# Minibinder design against a PilZ domain-containing protein

The target is a PilZ domain-containing protein from Alphaproteobacteria.

Target sequence: MAGGAQLSVTDMRRSTRHPVDYPVIGEHRDRGDLRLHVCNISAHGFMVDEVPELARGDRVIIRLPIVGRIEAYCIWTTDDRAGFQFERIIRVDQFEDMIRELQPNPRLRRRS

Starting binder sequence: SPNLTPEQQELVLEFFAVELERLVRRGMSPEEAERFIRDHGEILDPENLERFFREFVRRYAGQ

Predicted structure:
Amino acid sequence: MAGGAQLSVTDMRRSTRHPVDYPVIGEHRDRGDLRLHVCNISAHGFMVDEVPELARGDRVIIRLPIVGRIEAYCIWTTDDRAGFQFERIIRVDQFEDMIRELQPNPRLRRRS
Amino acid sequence: SPNLTPEQQELVLEFFAVELERLVRRGMSPEEAERFIRDHGEILDPENLERFFREFVRRYAGQ
């Protein structure tokens, strides 16, 4: 690993990013059920790459393995991505169990 | 506030890193990465965005 503390924000694989392929329904208060595809997840939030006109401030409830139903807020978008922050940070033990369910294959072993 | 909290800034920077790594694998140049960050980073504090960009580009050039 090259670099110092600043690189830890962008290269902290153990704490920040897990590639996933997780289709999920996002329950939206005003728009009904949205079909989302979670492509990356951490204990703090997730990114989707199927984006039905999401905007910053949109709220969805999704269901995750182990964790159950959890609300999240859209805080960032591009033309074809949206990033969400969970209403709470997922506990490390639940997060590890959840990732094991979402990544049953070698991708989990990339994490360490 | 109308801007992101420090924790939200960190999370958005994580989203940037995920997306930029994907684009770099597809051949994005440093100049294209700067444009991407500028296009989608206006909600971040400028100091955090500049630090992120410098570290990301430095790491990309070392790969």

All structures and binding outcomes here are computed predictions, not measurements.

## 1. Phe15Asn + Glu21Leu + Phe36Ile

Here Phe15Asn + Glu21Leu + Phe36Ile sharply lowers predicted binding, leaving no reliable pose. In the starting binder, the current lead, Phe15 on helix 1 packs against the target's Phe46, Met47, Ile75, Trp76, Gly83 and Phe84. Small, polar asparagine seems a poor fit for that hydrophobic patch. The other edits may contribute, since Glu21 grazes target Arg17 and Phe36, on helix 2, rests on target Trp76 and Thr78.

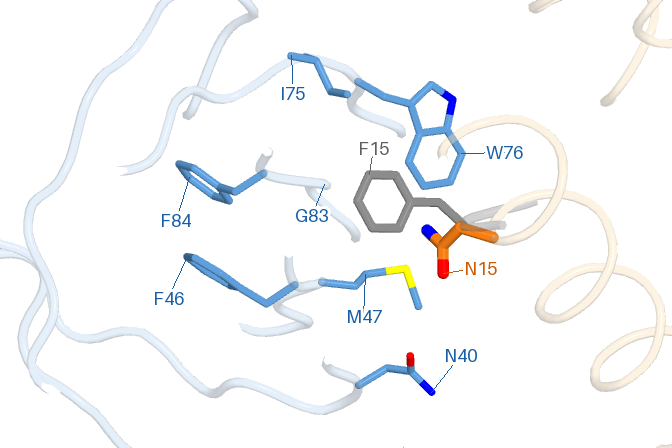
Phe15Asn laid onto the earlier pose near target Phe46, Met47 and Trp76, with the old side chain gray, the new one orange and target residues blue. Here and below, any dashes link polar atoms that lie close in one sampled model; the discussion ignores those that don't recur across predictions.

## 2. Asp39Ala

The predicted effect of Asp39Ala is that binding stays about the same. The pose shifts, but neither side chain at this loop position keeps a contact with the target, so the charge appears dispensable. The current lead stays.

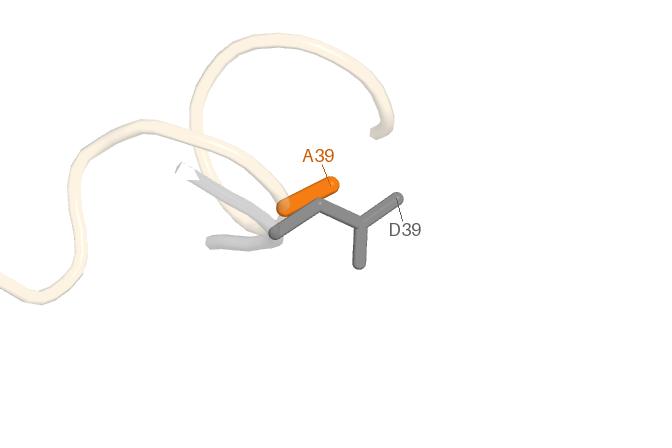
Asp39Ala, with no target residue close enough to draw.

## 3. Gln8Arg + Glu14Arg

Gln8Arg + Glu14Arg is predicted to make a much worse binder, and its placement is uncertain. On the current lead's helix 1, Gln8 hydrogen-bonds to target Gln85, while Glu14 brushes target Arg17 and Ser42. Arginine could disrupt the first contact and bring repulsion to the second.

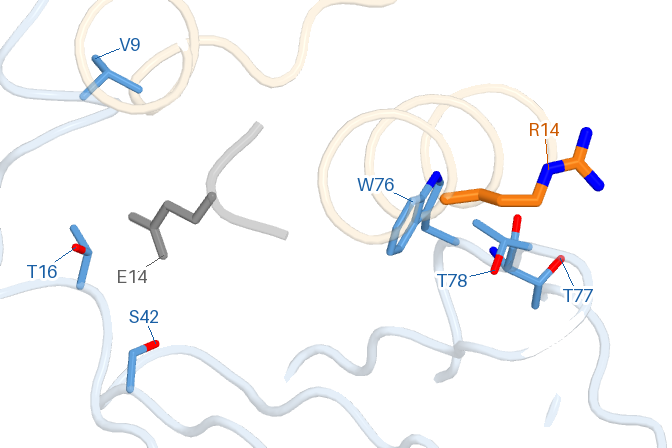
Glu14Arg laid onto the earlier pose, with target Val9, Thr16, Ser42 and Trp76.

## 4. Leu11Phe + Glu21Arg + Glu55Asp

Carrying Leu11Phe + Glu21Arg + Glu55Asp, the binder is predicted to bind far worse than the current lead and finds no convincing pose. Leu11, on helix 1, fits against target His44, Ile75 and Gln85, where a rigid ring may be too bulky. Glu21Arg also puts a positive charge near target Arg17. Glu55, on helix 3, has no lasting target contact to lose.

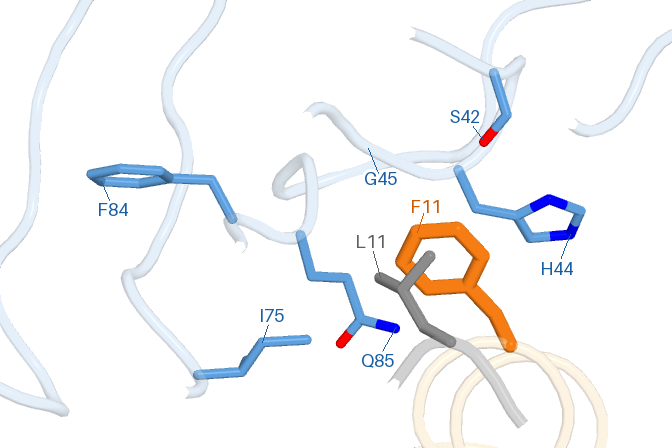
Leu11Phe beside target His44, Ile75 and Gln85.

## 5. Val12Ile + Phe15Asn + Glu21Gln

Here Val12Ile + Phe15Asn + Glu21Gln greatly lowers predicted binding, with no dependable pose. Val12, on helix 1, packs against target Ile75 and Trp76, and isoleucine is only a little larger. Glu21Gln is also a mild change. Losing the Phe15 ring, as in variant 1, is the likeliest cause.

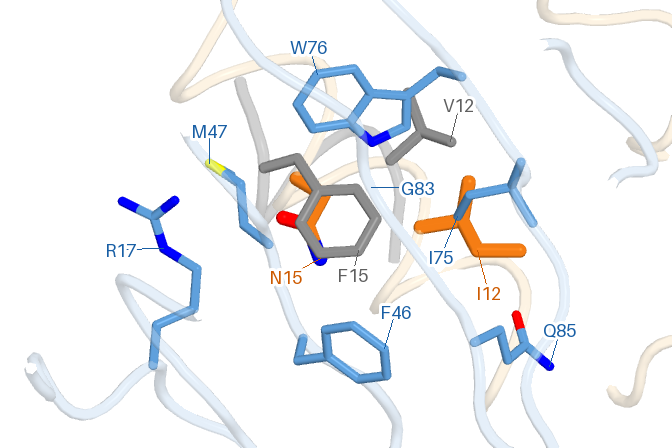
Phe15Asn and Val12Ile near target Phe46, Met47, Ile75 and Trp76.

## 6. Glu19Ala + Ile43Val

The effect of Glu19Ala + Ile43Val is that predicted binding gets much weaker, and the complex cannot be modelled with confidence. Glu19, on helix 1, forms a salt bridge with target Arg81, despite lying near the like charge of target Asp80. Alanine cannot make that bridge, which may matter more than trimming Ile43, a loop residue resting on target Arg56 and Trp76.

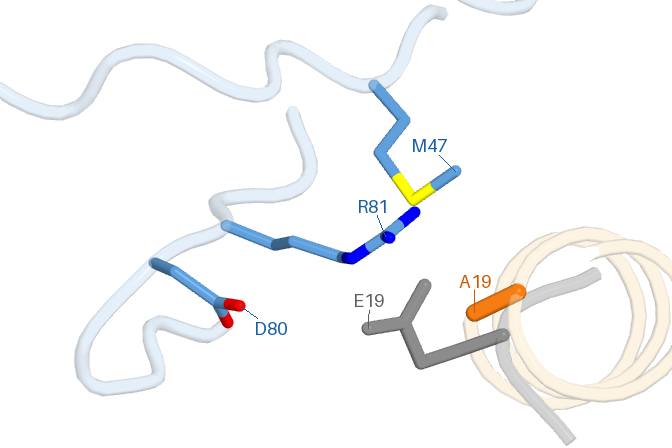
Glu19Ala near target Met47, Asp80 and Arg81.

## 7. Glu19Lys + Phe52Arg

Glu19Lys + Phe52Arg is expected to give a far poorer binder, without a settled pose. Lysine might suit target Asp80, but it replaces the salt bridge to target Arg81 with potential repulsion. Phe52, on helix 3, has no steady target contact, though a charge there could disturb the binder's own fold.

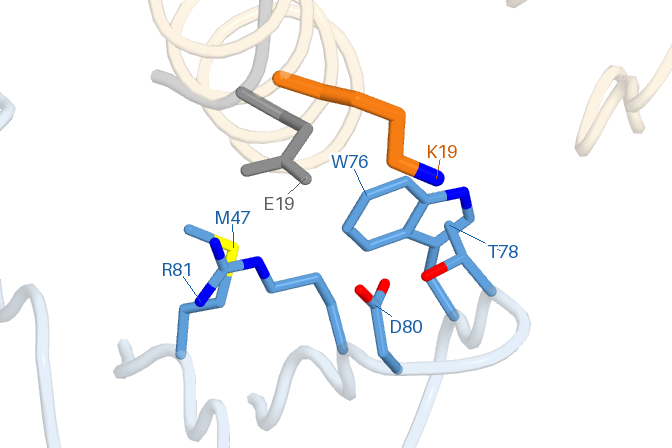
Glu19Lys laid onto the earlier pose near target Asp80 and Arg81.

## 8. Gln8His + Ala17Leu

Carrying Gln8His + Ala17Leu, the binder is expected to bind much more weakly than the current lead, and no trustworthy pose emerges. Histidine may lack the reach and flexibility to keep Gln8's hydrogen bond to target Gln85. Leucine also adds bulk on helix 1, where the binder's Ala17 only skims the target's Arg17.

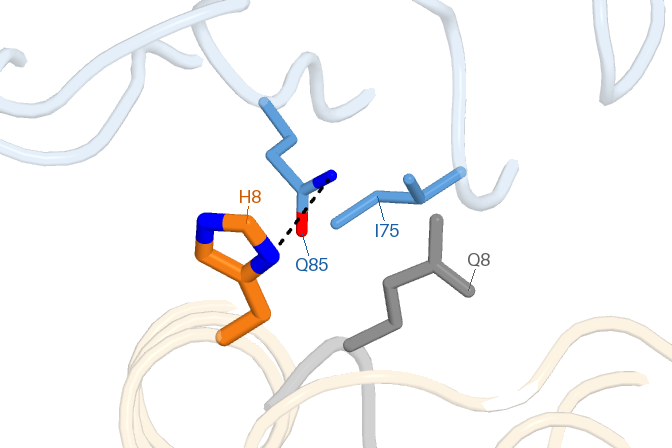
Gln8His beside target Ile75 and Gln85.

## 9. Glu34Ala + Ile37Leu

Here Glu34Ala + Ile37Leu raises predicted binding, and the variant becomes the current lead. Both positions lie on helix 2, and neither previously held a target contact. Ala34 still has none, while Leu37 lightly touches target Trp76 and Thr78. So faint a contact hardly explains the gain. Alanine and leucine both favor helices, so a steadier helix 2 is one possibility.

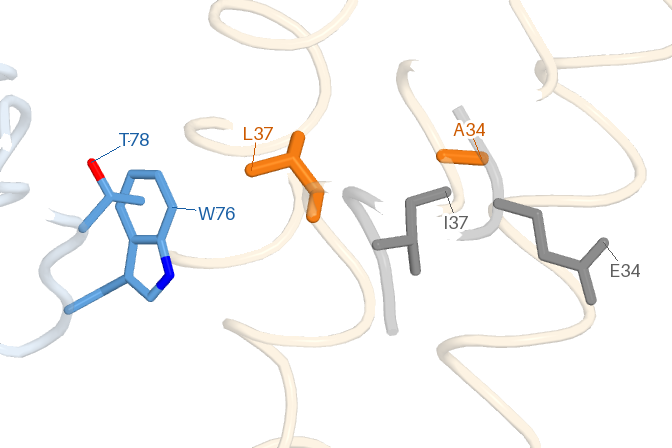
Ile37Leu and Glu34Ala with target Trp76 and Thr78.

## 10. His40Phe

The computed effect of His40Phe is that binding gets much weaker. The binder's loop residue His40 hydrogen-bonds through its backbone to target Trp76 and packs against target Thr78. Phe40 keeps neither contact and leans on Trp76, while the binder's Phe16 loses its packing on that tryptophan. This single edit suggests that the site needs histidine's smaller, polar ring.

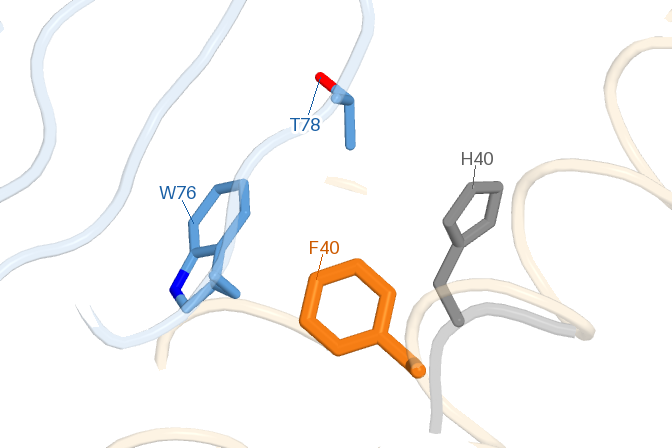
His40Phe near target Trp76 and Thr78, with the old binder laid onto the new pose.

## 11. Arg26Lys + Phe36Lys + Tyr60Arg

Arg26Lys + Phe36Lys + Tyr60Arg is predicted to make a better binder, and it takes over as the current lead. These positions, on helices 1, 2 and 3 respectively, hold no steady target contact before or after; Phe36 has already lost the packing it had at the start. The pose shifts, so that binder His40 gains a hydrogen bond to the backbone of target Thr77 and binder Glu14 loses one to target Ser15. The benefit seems indirect and cannot be assigned to one edit.

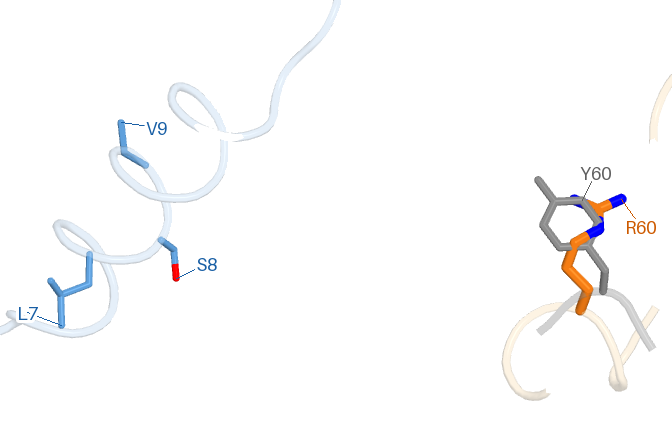
Tyr60Arg with target Leu7, Ser8 and Val9.

## 12. Glu14Trp + Glu19Trp

Carrying Glu14Trp + Glu19Trp, the binder is predicted to bind far worse than the current lead. Where Glu14 packs on target Arg17, Trp14 also reaches target Asn40, Ile41 and Ser42 and hydrogen-bonds to the Ser15 backbone. Trp19 rests on target Arg81 but cannot form a salt bridge. As the pose moves, binder Arg22 loses its packing on Arg81 and binder His40 its bond to target Thr77. The added surface apparently does not repay these losses.

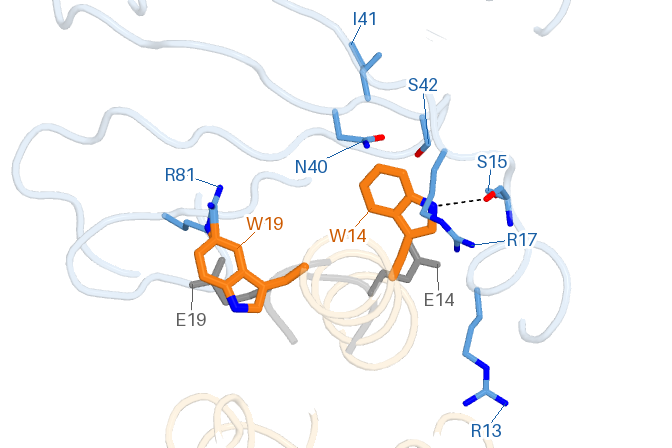
Glu14Trp and Glu19Trp with target Ser15, Arg17, Asn40 and Arg81.

## 13. Gln8Tyr + Phe16Leu

Here Gln8Tyr + Phe16Leu lowers predicted binding steeply and leaves the pose unresolved. In the current lead, Gln8 hydrogen-bonds to target Tyr73 and Gln85, an arrangement that a stiff tyrosine is unlikely to copy. Phe16, on helix 1, packs against target Trp76, and leucine gives up that aromatic pairing. Either change could be responsible.

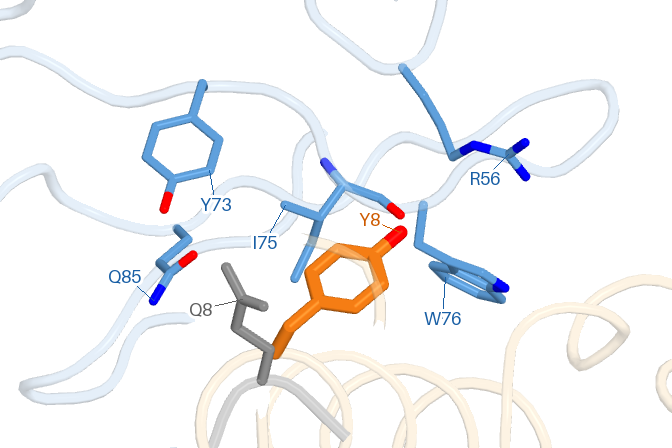
Gln8Tyr laid onto the earlier pose near target Tyr73, Ile75 and Gln85.

## 14. Leu11Trp + Phe16Leu

The predicted effect of Leu11Trp + Phe16Leu is that binding gets far weaker, with no credible pose. Tryptophan probably crowds the space that Leu11 fills against target His44, Ile75 and Gln85. The variant also loses Phe16's ring against target Trp76, so the two effects cannot be separated.

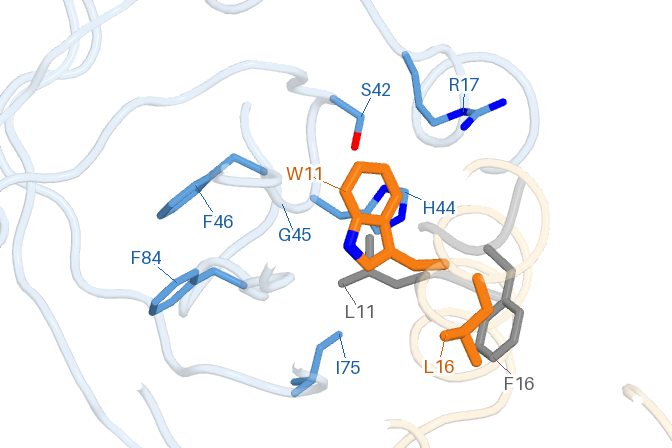
Leu11Trp and Phe16Leu with target His44, Phe46, Ile75 and Phe84.

## 15. Leu11Tyr + Phe15Tyr

Leu11Tyr + Phe15Tyr is expected to yield a much worse binder, which cannot be placed reliably. Tyr11 is another ring at the site beside target His44, consistent with a size limit there. Tyr15 adds only a hydroxyl, but burying that polar group in the patch around target Phe46 and Met47 could be costly.

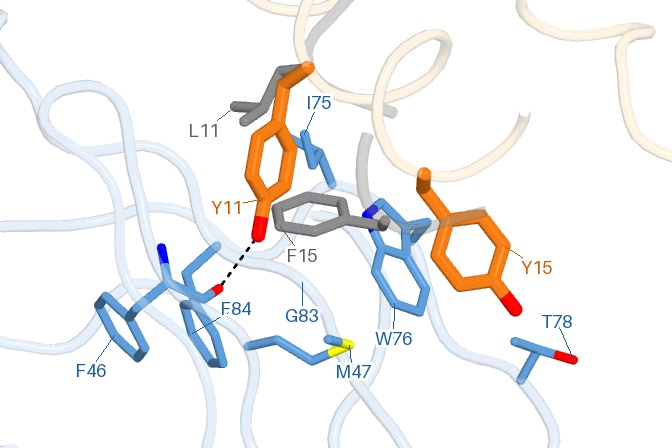
Leu11Tyr and Phe15Tyr near target Phe46, Met47, Ile75 and Trp76.

## 16. Ile43Gly

Carrying Ile43Gly, the binder is predicted to bind better than the current lead, and it becomes the new one. Ile43 packs on target Arg56, whereas Gly43 scarcely meets it, and the binder's neighboring Glu42 now packs there instead. Removing the side chain may give the loop the room or flexibility to bring an acidic group against the arginine.

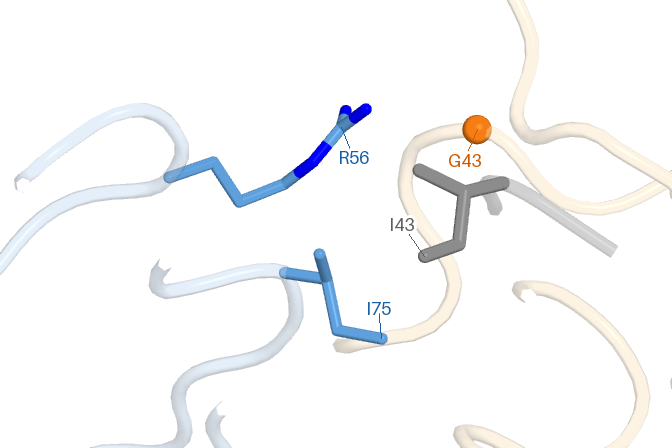
Ile43Gly near target Arg56 and Ile75.

## 17. Glu10Leu + Phe15His + Glu19Leu

Here Glu10Leu + Phe15His + Glu19Leu greatly lowers predicted binding and shifts the pose. His15 keeps target Met47, Trp76 and Gly83, hydrogen-bonding to Trp76, but loses Phe15's contacts with Arg17, Phe46, Ile75 and Phe84. Leu19 packs on target Met47, Trp76 and Arg81 without the salt bridge. On helix 1, the new Leu10 joins Leu13 against target Leu7, and Val18 reaches target Arg17, but these gains seem unable to offset the central losses.

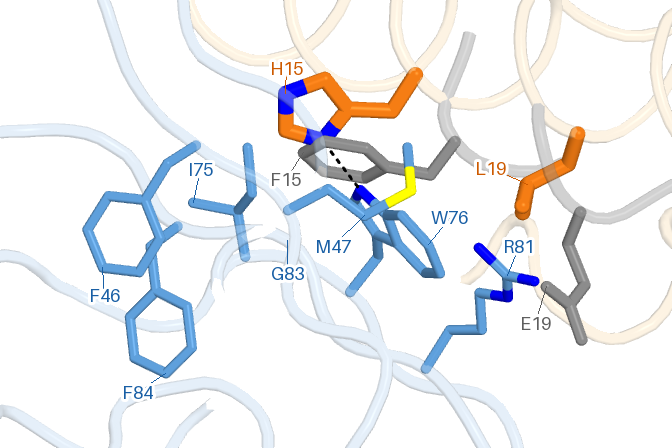
Phe15His and Glu19Leu with target Phe46, Met47, Trp76 and Arg81.

## 18. Val18Ile

The expected effect of Val18Ile is that binding gets neither stronger nor weaker. Val18, on helix 1, packs against target Asn40 and Met47. Isoleucine keeps both and extends to target Arg17, while binder Gln8 picks up target Ile75. The site appears to have room for the extra carbon without rewarding it, and the current lead keeps valine.

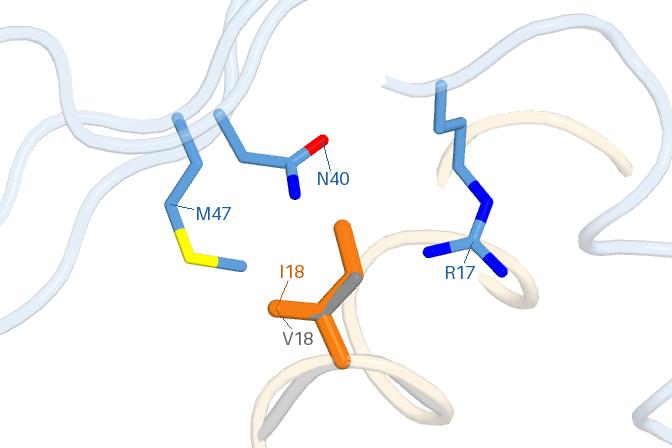
Val18Ile near target Arg17, Asn40 and Met47, with the old binder laid onto the new pose.

## 19. Phe15Leu + His40Phe

Phe15Leu + His40Phe is predicted to make a far worse binder, so the current lead stands. Leu15 retains target Arg17, Met47, Trp76 and Gly83 but falls short of Phe46, Ile75 and Phe84. Phe40 keeps the backbone hydrogen bond to target Trp76 this time and packs on Thr78 and Asp79, yet it loses the bond to the Thr77 backbone. Because His40Phe is damaging alone in variant 10, leucine's share is uncertain.

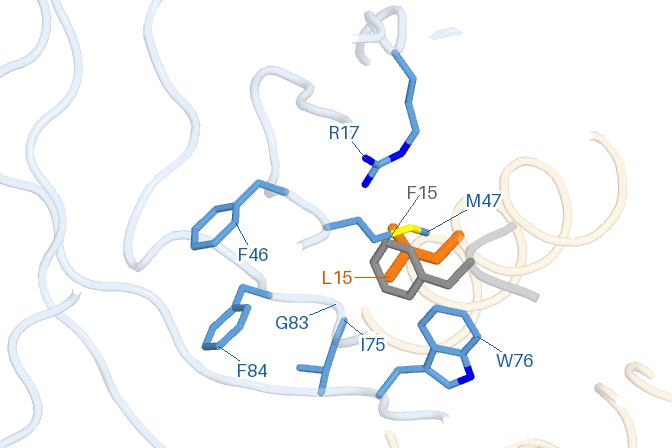
Phe15Leu among target Phe46, Met47, Ile75, Trp76 and Phe84.

## The final design and what the target favors

The best design is variant 16, which carries Arg26Lys + Glu34Ala + Phe36Lys + Ile37Leu + Ile43Gly + Tyr60Arg. It is predicted to bind far better than the starting binder, with a confidently modelled interface.

Final binder sequence: SPNLTPEQQELVLEFFAVELERLVRKGMSPEEAARKLRDHGEGLDPENLERFFREFVRRRAGQ

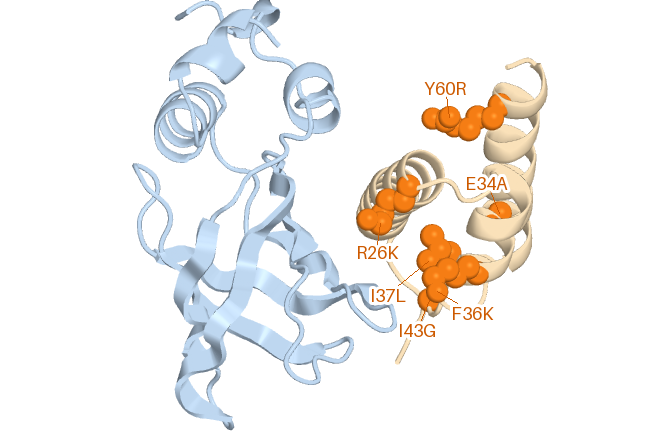
The final complex, with the target pale blue, the binder pale orange and side chains that differ from the start as orange spheres.

The predictions favor a hydrophobic face on the binder's helix 1. Phe15 fills the patch around target Phe46, Met47, Ile75 and Trp76, flanked by Leu11, Val12, Phe16 and either valine or isoleucine at 18. Polar contacts border it: binder Gln8 pairs with target Gln85, Glu14 with Arg17, and Glu19 with Arg81.

In the binder's loop, the predictions favor histidine at 40 against target Trp76, Thr77 and Thr78. They also favor glycine at 43, beside a Glu42 that forms a salt bridge and a backbone hydrogen bond with target Arg56. The modelled gains come from edits around the interface that leave the main contacting residues intact.

The clearest change to avoid is His40Phe. The predictions also disfavor rings at binder position 11, smaller or more polar residues at 15, leucine at 16, and replacing Gln8, Glu14 or Glu19, although those changes appear only alongside other edits.